User: The target is Maturase K from Rotaria sp. Silwood1, possibly just one domain, and the binder is a nanobody.

Target: MNDKIPFEHKLFNVISEDFPFLEFLRICNHYSPKTKEHSLTLITFPYLTLLDLQDAHDDYAELFLLKKNVHLPRLLNLSVQYKSLITITNNFTNDAMDLNSSKLKSLCVCQPFVSPENFHEYFPLL

Starting binder: QVQLVESGGGSVQAGGSLRLSCAASGSIYDIVLMAWFRQAPGKGREGVAVIGFVIGYADAVKGRFTISQDNAKNTLYLQMNSLKPEDTAMYYCAAIGRKSFEINYGGGSRLWYWGQGTQVTVSS

Here is the predicted structure of the unmutated complex.
């Protein structure tokens, strides 16, 4: 299958409707969506516990980790590039309540990084 | 267009194993997701496992079924272990292509290409 084609936001909505039970999602796609759709419908994965974004374009991290886009009430484990953390937190200056990160028990970042002083605002259980 | 042909169904006793196969042909480079669905008599079609940029399993099959694909052969597999009588169903291979998603906006099962199905029967 060709992973060089971007995943559009509508695709994730179809998956959430047809597979609401998903507990694990891994995105392997380096291509940004071509359209930024206005979605009036919040995408919900009520049972998703593990999200792997290590091989994903930053736009997928922005989609899934902002509460305004996707509701992930049971997310426990996140794997992500450090660059993506910088992007979704606006270099750790935005409101931590906007992110799907408050219940994480595990955060895997492949690149070495120095935690900022306010890191626990975003990841309180780490 | 995408054509999907399932094989590997059959009858087995409880506790047994089967491996389903699905050969994909046609516009296969547009495929972004493949899945197995099943439909038991008198029930609706339900998702069993999905693979592509995601991987996921219905709770009823988690730990017993494994979805996989062989991109060199354009083939989707479902390894079904520790089979139970409640796994008895018609099993369907399904795929979503990027173009059919963009063209066939409306959601639901209309976005999936479907195979003909293969019967799995598990006796006690």
């Amino acid at each position: 299958m060709n992973d060089k084609i971007p995943f559009e936001h509508k695709l994730f909505n179809v998956i959430s409707e047809d597979f609401p039970f998903l507990e694990f999602l891994r995105i392997c796609n380096h291509y940004s969506p071509k359209t930024k759709e206005h979605s009036l419908t919040l995408i919900t994965f009520p049972y998703l516990t593990l999200l792997d974004l290590q091989d994903a374009h930053d736009d997928y991290a922005e989609l899934f980790l902002l509460k305004k886009n996707v509701h992930l009430p049971r997310l426990l484990n996140l794997s992500v590039q450090y660059k993506s953390l910088i992007t979704i937190t606006n270099n750790f200056t935005n409101d931590a309540m906007d992110l799907n990160s408050s219940k994480l028990k595990s955060l895997c970042v492949c690149q070495p990084f120095v935690s900022p002083e306010n890191f626990h605002e975003y990841f309180p259980l780490l | 267009q995408v054509q999907l042909v399932e094989s590997g169904g059959g009858s087995v006793q409880a506790g047994g194993s089967l491996r389903l196969s699905c050969a994909a042909s046609g516009s296969i480079y547009d495929i972004v997701l493949m899945a197995w669905f099943r439909q038991a008599p008198g029930k609706g079609r339900e998702g069993v496992a999905v693979i592509g940029f995601v991987i996921g399993y219905a709770d009823a099959v988690k730990g017993r079924f494994t979805i996989s694909q062989d991109n060199a052969k354009n083939t989707l597999y479902l390894q079904m272990n520790s089979l139970k009588p409640e796994d008895t169903a018609m099993y369907y291979c399904a795929a979503i292509g990027r173009k059919s998603f963009e063209i066939n906006y409306g959601g639901g099962s209309r976005l999936w290409y479907w195979g003909q199905g293969t019967q799995v029967t598990v006796s006690s």

Where is the site?

Advisor: It spans a helical stretch from the target's Phe7 to Asp18, a loop carrying Phe19, and a strand from Glu23 to Ile27 leading into Cys28 and Asn29. Numbering is sequential along each chain, without antibody conventions. Swapped residues are the binder's, and the partners they touch are the target's. All structures and binding changes here are computed, not measured.

User: The opening trial combines Ala35Asn, Phe101Val and Tyr105Glu. Ala35 touches Phe19, Phe101 touches Lys10, Leu11 and Val14, and Tyr105 touches Lys10. True or false: affinity rises.

Advisor: False; predicted affinity falls. No reliable pose emerges. Losing nonpolar surface may hurt, but no swap is isolated.

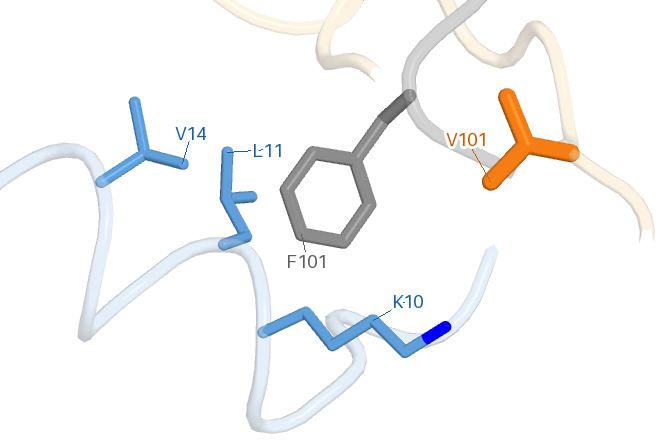
Phe101Val laid onto the earlier pose near Lys10, Leu11 and Val14, with the old side chain gray, the new orange and target residues blue. These views use one predicted model apiece and draw its polar contacts as dashes; some don't hold up in repeat predictions, and the text doesn't count them.

User: Met34 has no steady partner, Gly56 grazes Leu22, and Leu111 meets Val14. Would Met34Leu, Gly56Leu and Leu111Met raise or lower binding?

Advisor: Lower it, the model predicts. Placement becomes uncertain; leucine might crowd the space glycine leaves.

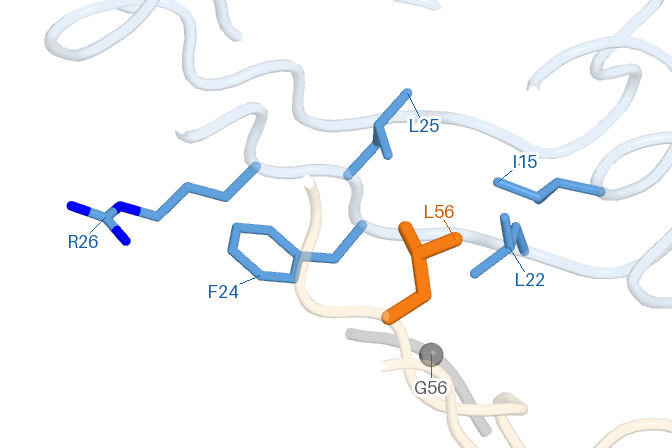
Gly56Leu near Leu22, Phe24 and Leu25.

User: Val50 touches Phe19, Phe53 touches Phe7, Leu11, Phe12 and Ile15, and Tyr57 grazes Phe21 and Leu22. Predict the consequence of Val50Ala, Phe53His and Tyr57Arg.

Advisor: Probably little change in engagement. Ala50 keeps Phe19, His53 hydrogen-bonds to the Asp3 and Cys28 backbones, and Arg57 pairs its backbone with Glu23. These bonds may offset lost hydrophobic contact. The start remains the incumbent, the best design so far.

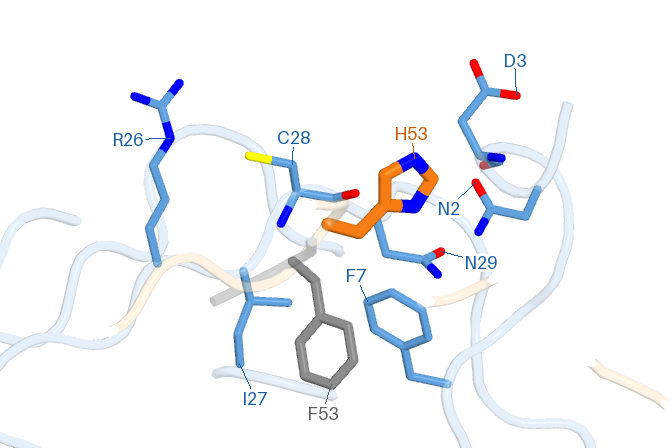
Phe53His near Asp3, Phe7 and Cys28.

User: Does binding get worse or better with Tyr57Ser alone, replacing that ring beside Phe21 and Leu22?

Advisor: Far better, by prediction, making this the incumbent. Ser57 forms backbone hydrogen bonds with Glu23 and Phe24, Phe53 forms one with Cys28, and Val54 reaches Ile27. CDR2 seems to settle along the target's strand.

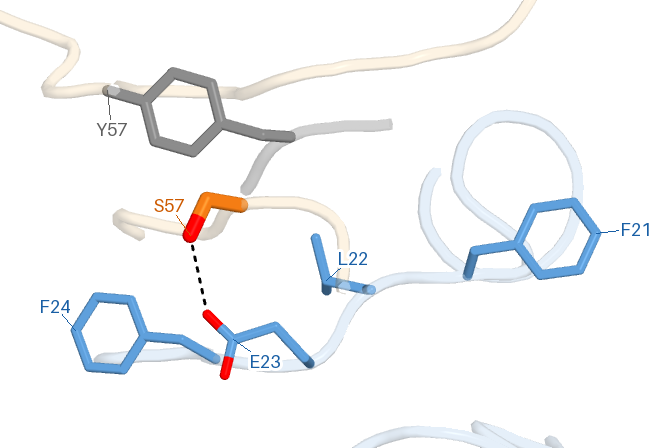
Tyr57Ser near Phe21, Leu22, Glu23 and Phe24.

User: Ala35 rests against Phe19. Is Ala35Lys a downgrade?

Advisor: Yes, a large predicted downgrade, with no dependable pose. A long, charged side chain probably fits poorly against that ring.

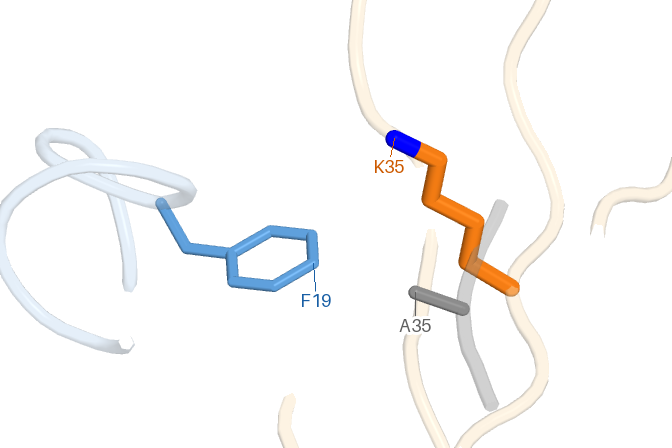
Ala35Lys beside Phe19.

User: Trp112 in CDR3 hydrogen-bonds to Asp18 and touches Phe19. True or false: Trp112Ile boosts affinity.

Advisor: False; computed affinity drops sharply, and the pose is unresolved. Isoleucine lacks both the broad ring and the hydrogen-bond donor, which likely matter together.

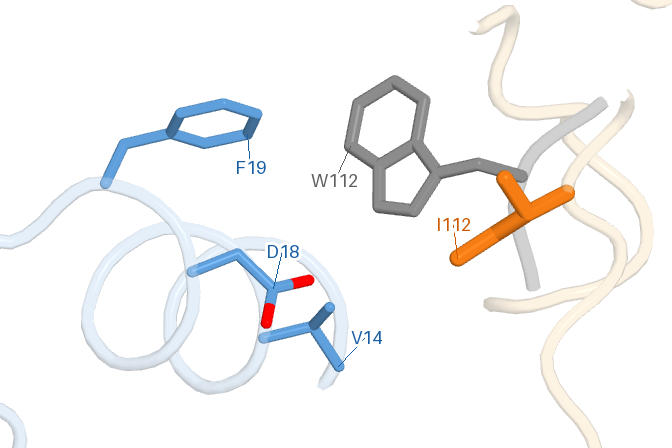
Trp112Ile near Val14, Asp18 and Phe19.

User: Val32 grazes Leu11, Val54 touches Phe12, Leu25 and Ile27, and Ile55 touches Phe24 and Cys28 while bonding to Arg26's backbone. Would Val32Asp, Val54Tyr, Ile55Ser and Trp112Asn, replacing the Asp18 and Phe19 partner, raise or lower binding?

Advisor: Lower it greatly, the model suggests. There is no trustworthy pose. Losing tryptophan could suffice, though the other swaps also add polarity against greasy surfaces.

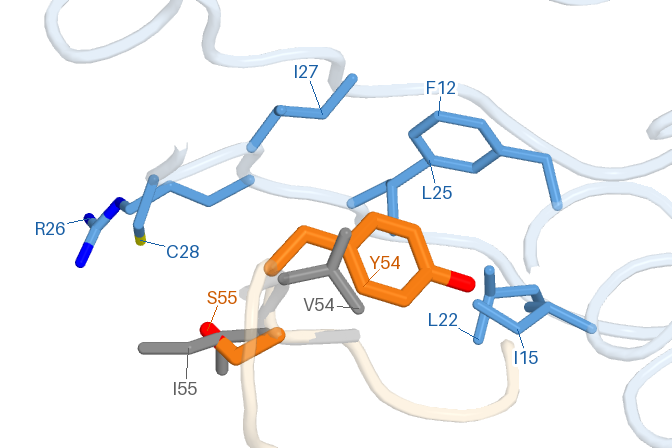
Val54Tyr and Ile55Ser laid onto the earlier pose near Phe12, Leu25, Arg26 and Ile27.

User: Phe53 touches Leu11, Phe12 and Asn29, Ser57 pairs with Glu23 and Phe24, and Trp112 holds Asp18 and Phe19. Predict the consequence of Phe53Asp, Ser57Tyr and Trp112Glu.

Advisor: Probably much weaker engagement. Asp53 hydrogen-bonds to Asn29 and Tyr57 keeps the pairing, but Glu112 has no steady partner, perhaps repelled by Asp18. Val54 also loses Phe12 and Leu25.

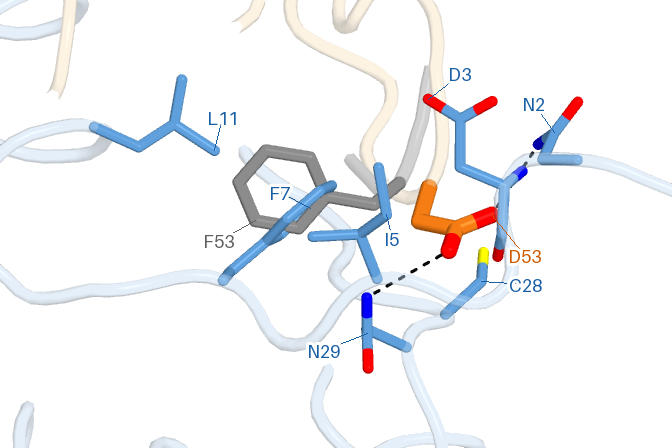
Phe53Asp near Phe7, Cys28 and Asn29.

User: Leu33 in CDR1 touches Ile15. Is binding worse or better with Leu33Ala?

Advisor: Much worse, in the prediction. Alanine loses Ile15, while Val54 loses Ile27 and Ser57 its Phe24 bond. Leucine may therefore also brace CDR2 against the strand.

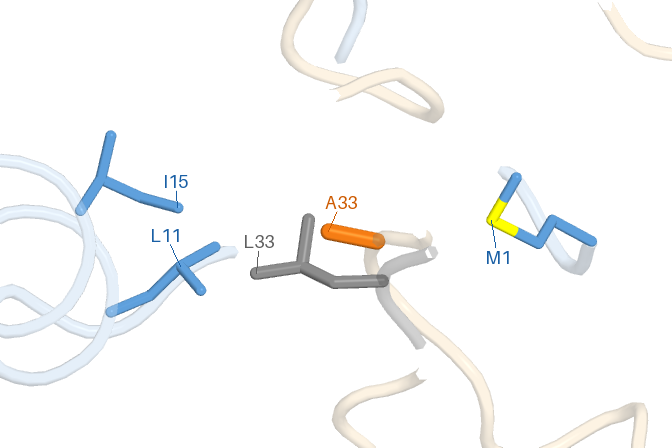
Leu33Ala near Leu11 and Ile15.

User: Ser57 pairs with Glu23 and Phe24, Glu102 touches Phe7, and Arg110 has no steady partner. Is combining Ser57Tyr, Glu102Leu and Arg110Gly a downgrade?

Advisor: No, a predicted upgrade, and the new incumbent. Tyr57 keeps the backbone bonds and leans against Phe24, Leu102 plausibly suits Phe7 better than a charge does, and Gly110 stays unengaged. Credit cannot be divided, but the pairing evidently does not require serine.

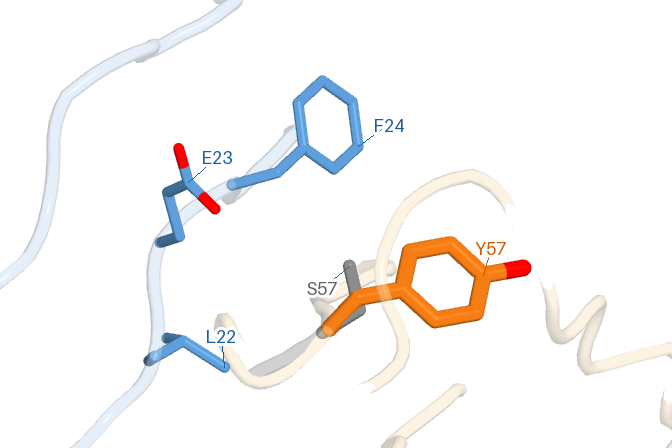
Ser57Tyr near Leu22, Glu23 and Phe24.

User: Phe53 touches Glu8, Leu11, Phe12 and Asn29 and pairs with Cys28. Ile103 and Gly107 lack steady partners, and Leu111 meets Val14. True or false: Phe53Lys, Ile103Asn, Gly107Pro and Leu111Phe boost affinity.

Advisor: True, predicted affinity rises, and all four join the incumbent. Lys53 leaves the helix but pairs with both the Cys28 and Asn29 backbones, and Phe111 covers Val14. Asn103 and Pro107 remain unengaged. Longer pairing may help, though no swap is isolated.

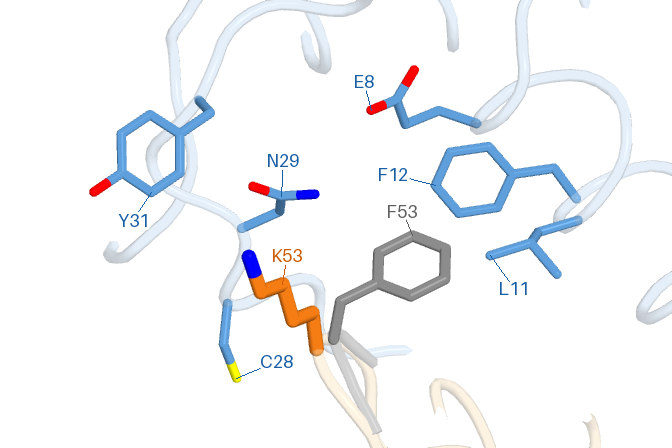
Phe53Lys near Leu11, Phe12, Cys28 and Asn29.

User: Val54 touches Phe12, Leu25 and Ile27, Ile55 pairs with Arg26, and Ile96 touches Leu11. Would Val54Tyr, Ile55Val and Ile96Asn raise or lower binding?

Advisor: Modelled binding falls steeply, without a credible pose. Tyrosine may crowd its hydrophobic pocket, and asparagine may suit Leu11 poorly.

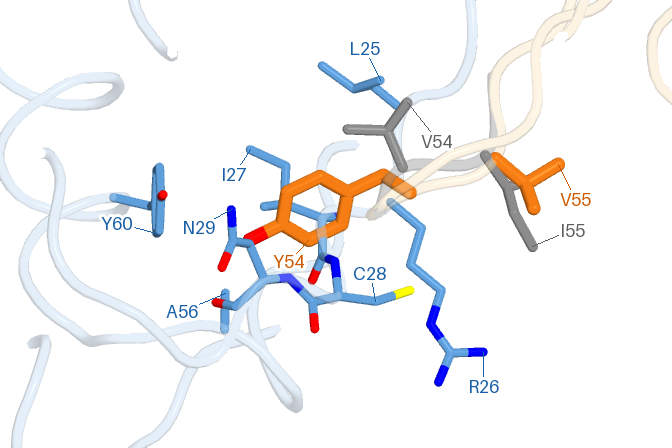
Val54Tyr and Ile55Val laid onto the earlier pose near Leu25, Arg26 and Ile27.

User: Lys53 pairs with Cys28 and Asn29. Tyr105 touches Lys10 and Val14 and hydrogen-bonds to Asn13, while Trp112 holds Val14, Asp18 and Phe19. Predict the consequence of Lys53His, Tyr105His and Trp112Tyr.

Advisor: Probably weaker engagement. His53 loses the Asn29 bond, and His105 and Tyr112 have no lasting contacts. Being aromatic seems insufficient at those two positions.

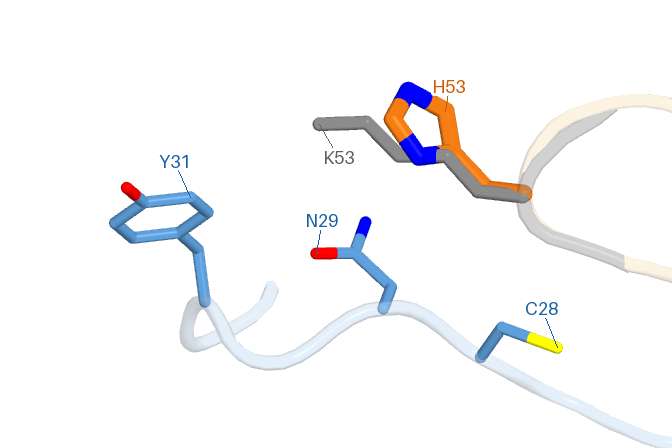
Lys53His near Cys28, Asn29 and Tyr31.

User: Phe101 lies against Phe7, Lys10, Leu11 and Val14. Is binding worse or better with Phe101Arg?

Advisor: Worse, as computed. Arginine finds no steady partner, probably because this mostly hydrophobic patch, bordered by positive Lys10, disfavors it.

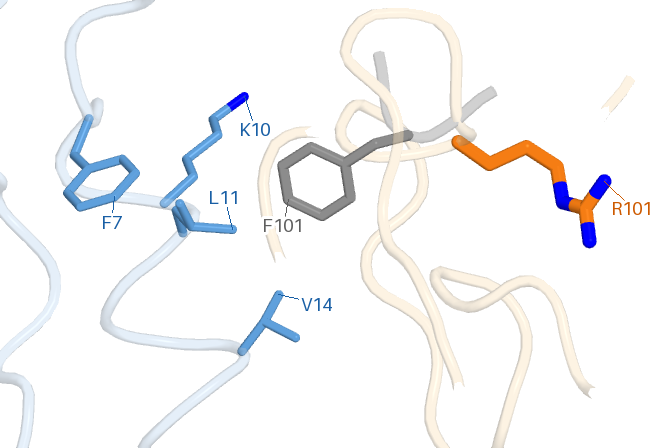
Phe101Arg near Phe7, Lys10, Leu11 and Val14.

User: Val54 meets Phe12, Leu25 and Ile27, Tyr105 meets Lys10, Asn13 and Val14, and Phe111 meets Val14. Is combining Val54Phe, Tyr105Phe and Phe111Val a downgrade?

Advisor: Yes, a large one in the model. Phe54 adds Ile15, but Phe105 retains only Lys10, lacking the hydroxyl for Asn13, and Val111 just brushes Val14. A looser grip on the helix may be responsible.

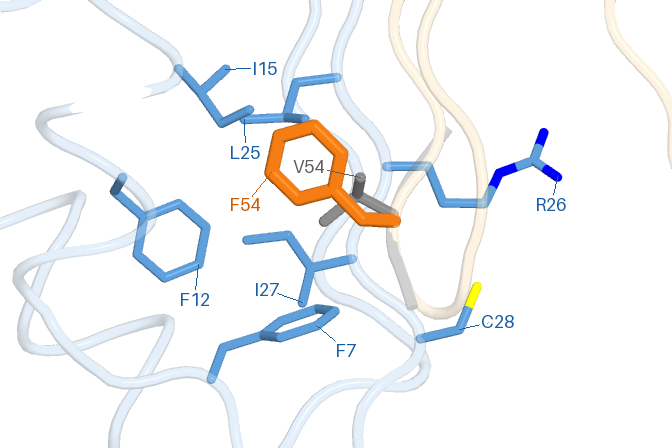
Val54Phe near Phe12, Ile15, Leu25 and Ile27.

User: Tyr57 pairs with Glu23 and Phe24 and leans on the latter. True or false: Tyr57Asp boosts affinity.

Advisor: False; predicted affinity plunges, leaving the pose uncertain. Since serine works here, ring loss is an unlikely sole cause. Negative charge near Glu23 and Phe24 is more plausible.

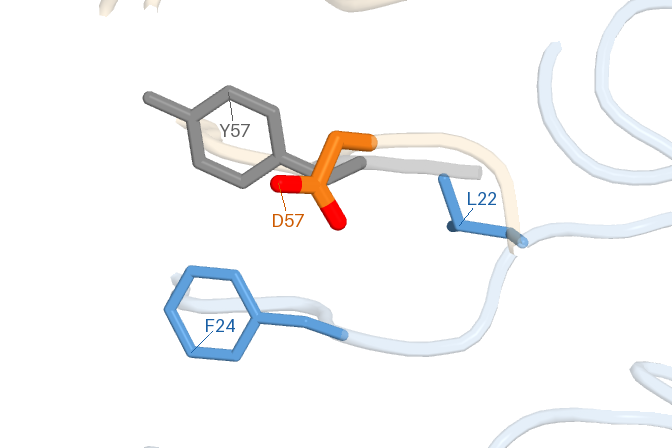
Tyr57Asp near Leu22 and Phe24.

User: Val32 touches Phe7 and Leu11, Lys53 pairs with Cys28 and Asn29, Arg98 touches Phe7, and Tyr105 holds Lys10, Asn13 and Val14. Would Val32Ala, Lys53Glu, Arg98Met and Tyr105Ile raise or lower binding?

Advisor: The expectation is lower binding. Met98 adds Ile5, but Ala32 only skims Phe7 and Ile105 disengages. Glu53 keeps its pairing yet sits near the like-charged Asp3. Repulsion and lost helix contact may both contribute.

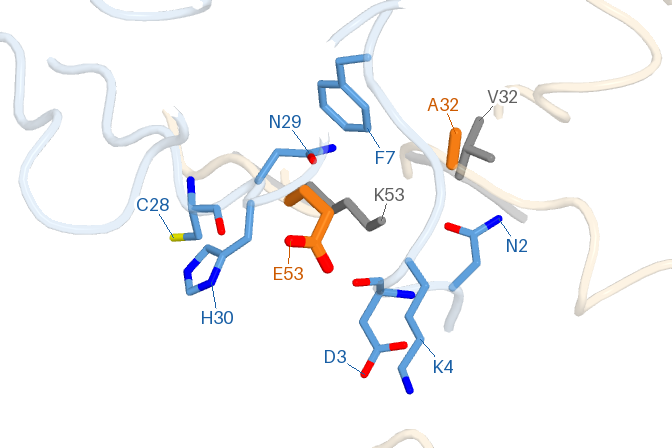
Lys53Glu and Val32Ala near Asp3, Phe7, Cys28 and Asn29.

User: Which design is best overall?

Advisor: The one formed when Lys53, Asn103, Pro107 and Phe111 join Leu102 and Gly110, with Tyr57 restored. It is predicted to bind far better than the start, with a confidently modelled interface.

Final binder: QVQLVESGGGSVQAGGSLRLSCAASGSIYDIVLMAWFRQAPGKGREGVAVIGKVIGYADAVKGRFTISQDNAKNTLYLQMNSLKPEDTAMYYCAAIGRKSFLNNYGPGSGFWYWGQGTQVTVSS

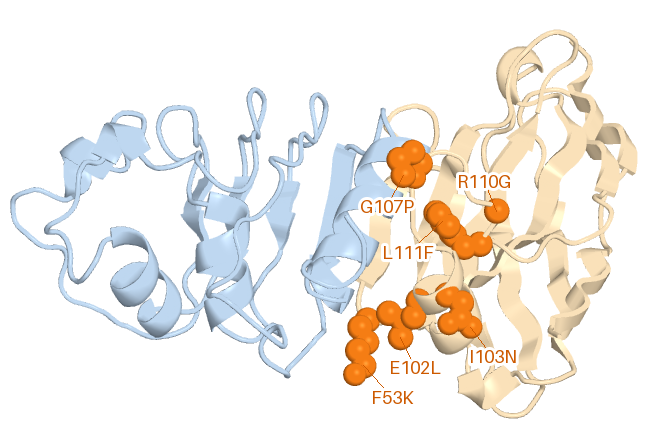
The final complex, with the target pale blue, the binder pale orange and side chains differing from the start as orange spheres.

User: What does this target want from a binder?

Advisor: The predictions favor CDR2 backbone pairing along the target's Glu23 to Asn29, through binder positions 53, 55 and 57, plus hydrophobic cover for the helix. Single swaps support keeping Leu33 against Ile15, small Ala35 against Phe19, Phe101 over Leu11 and Val14, and Trp112 for both Asp18 and Phe19. Position 57 accepts serine or tyrosine.

Combined swaps suggest, less firmly, compact Val54, hydrogen-bonding Tyr105, Lys53, and nonpolar Leu102 and Phe111. The predictions disfavor aspartate at 57, positive charge at 35 or 101, shrinking Leu33, and every tested replacement of Trp112.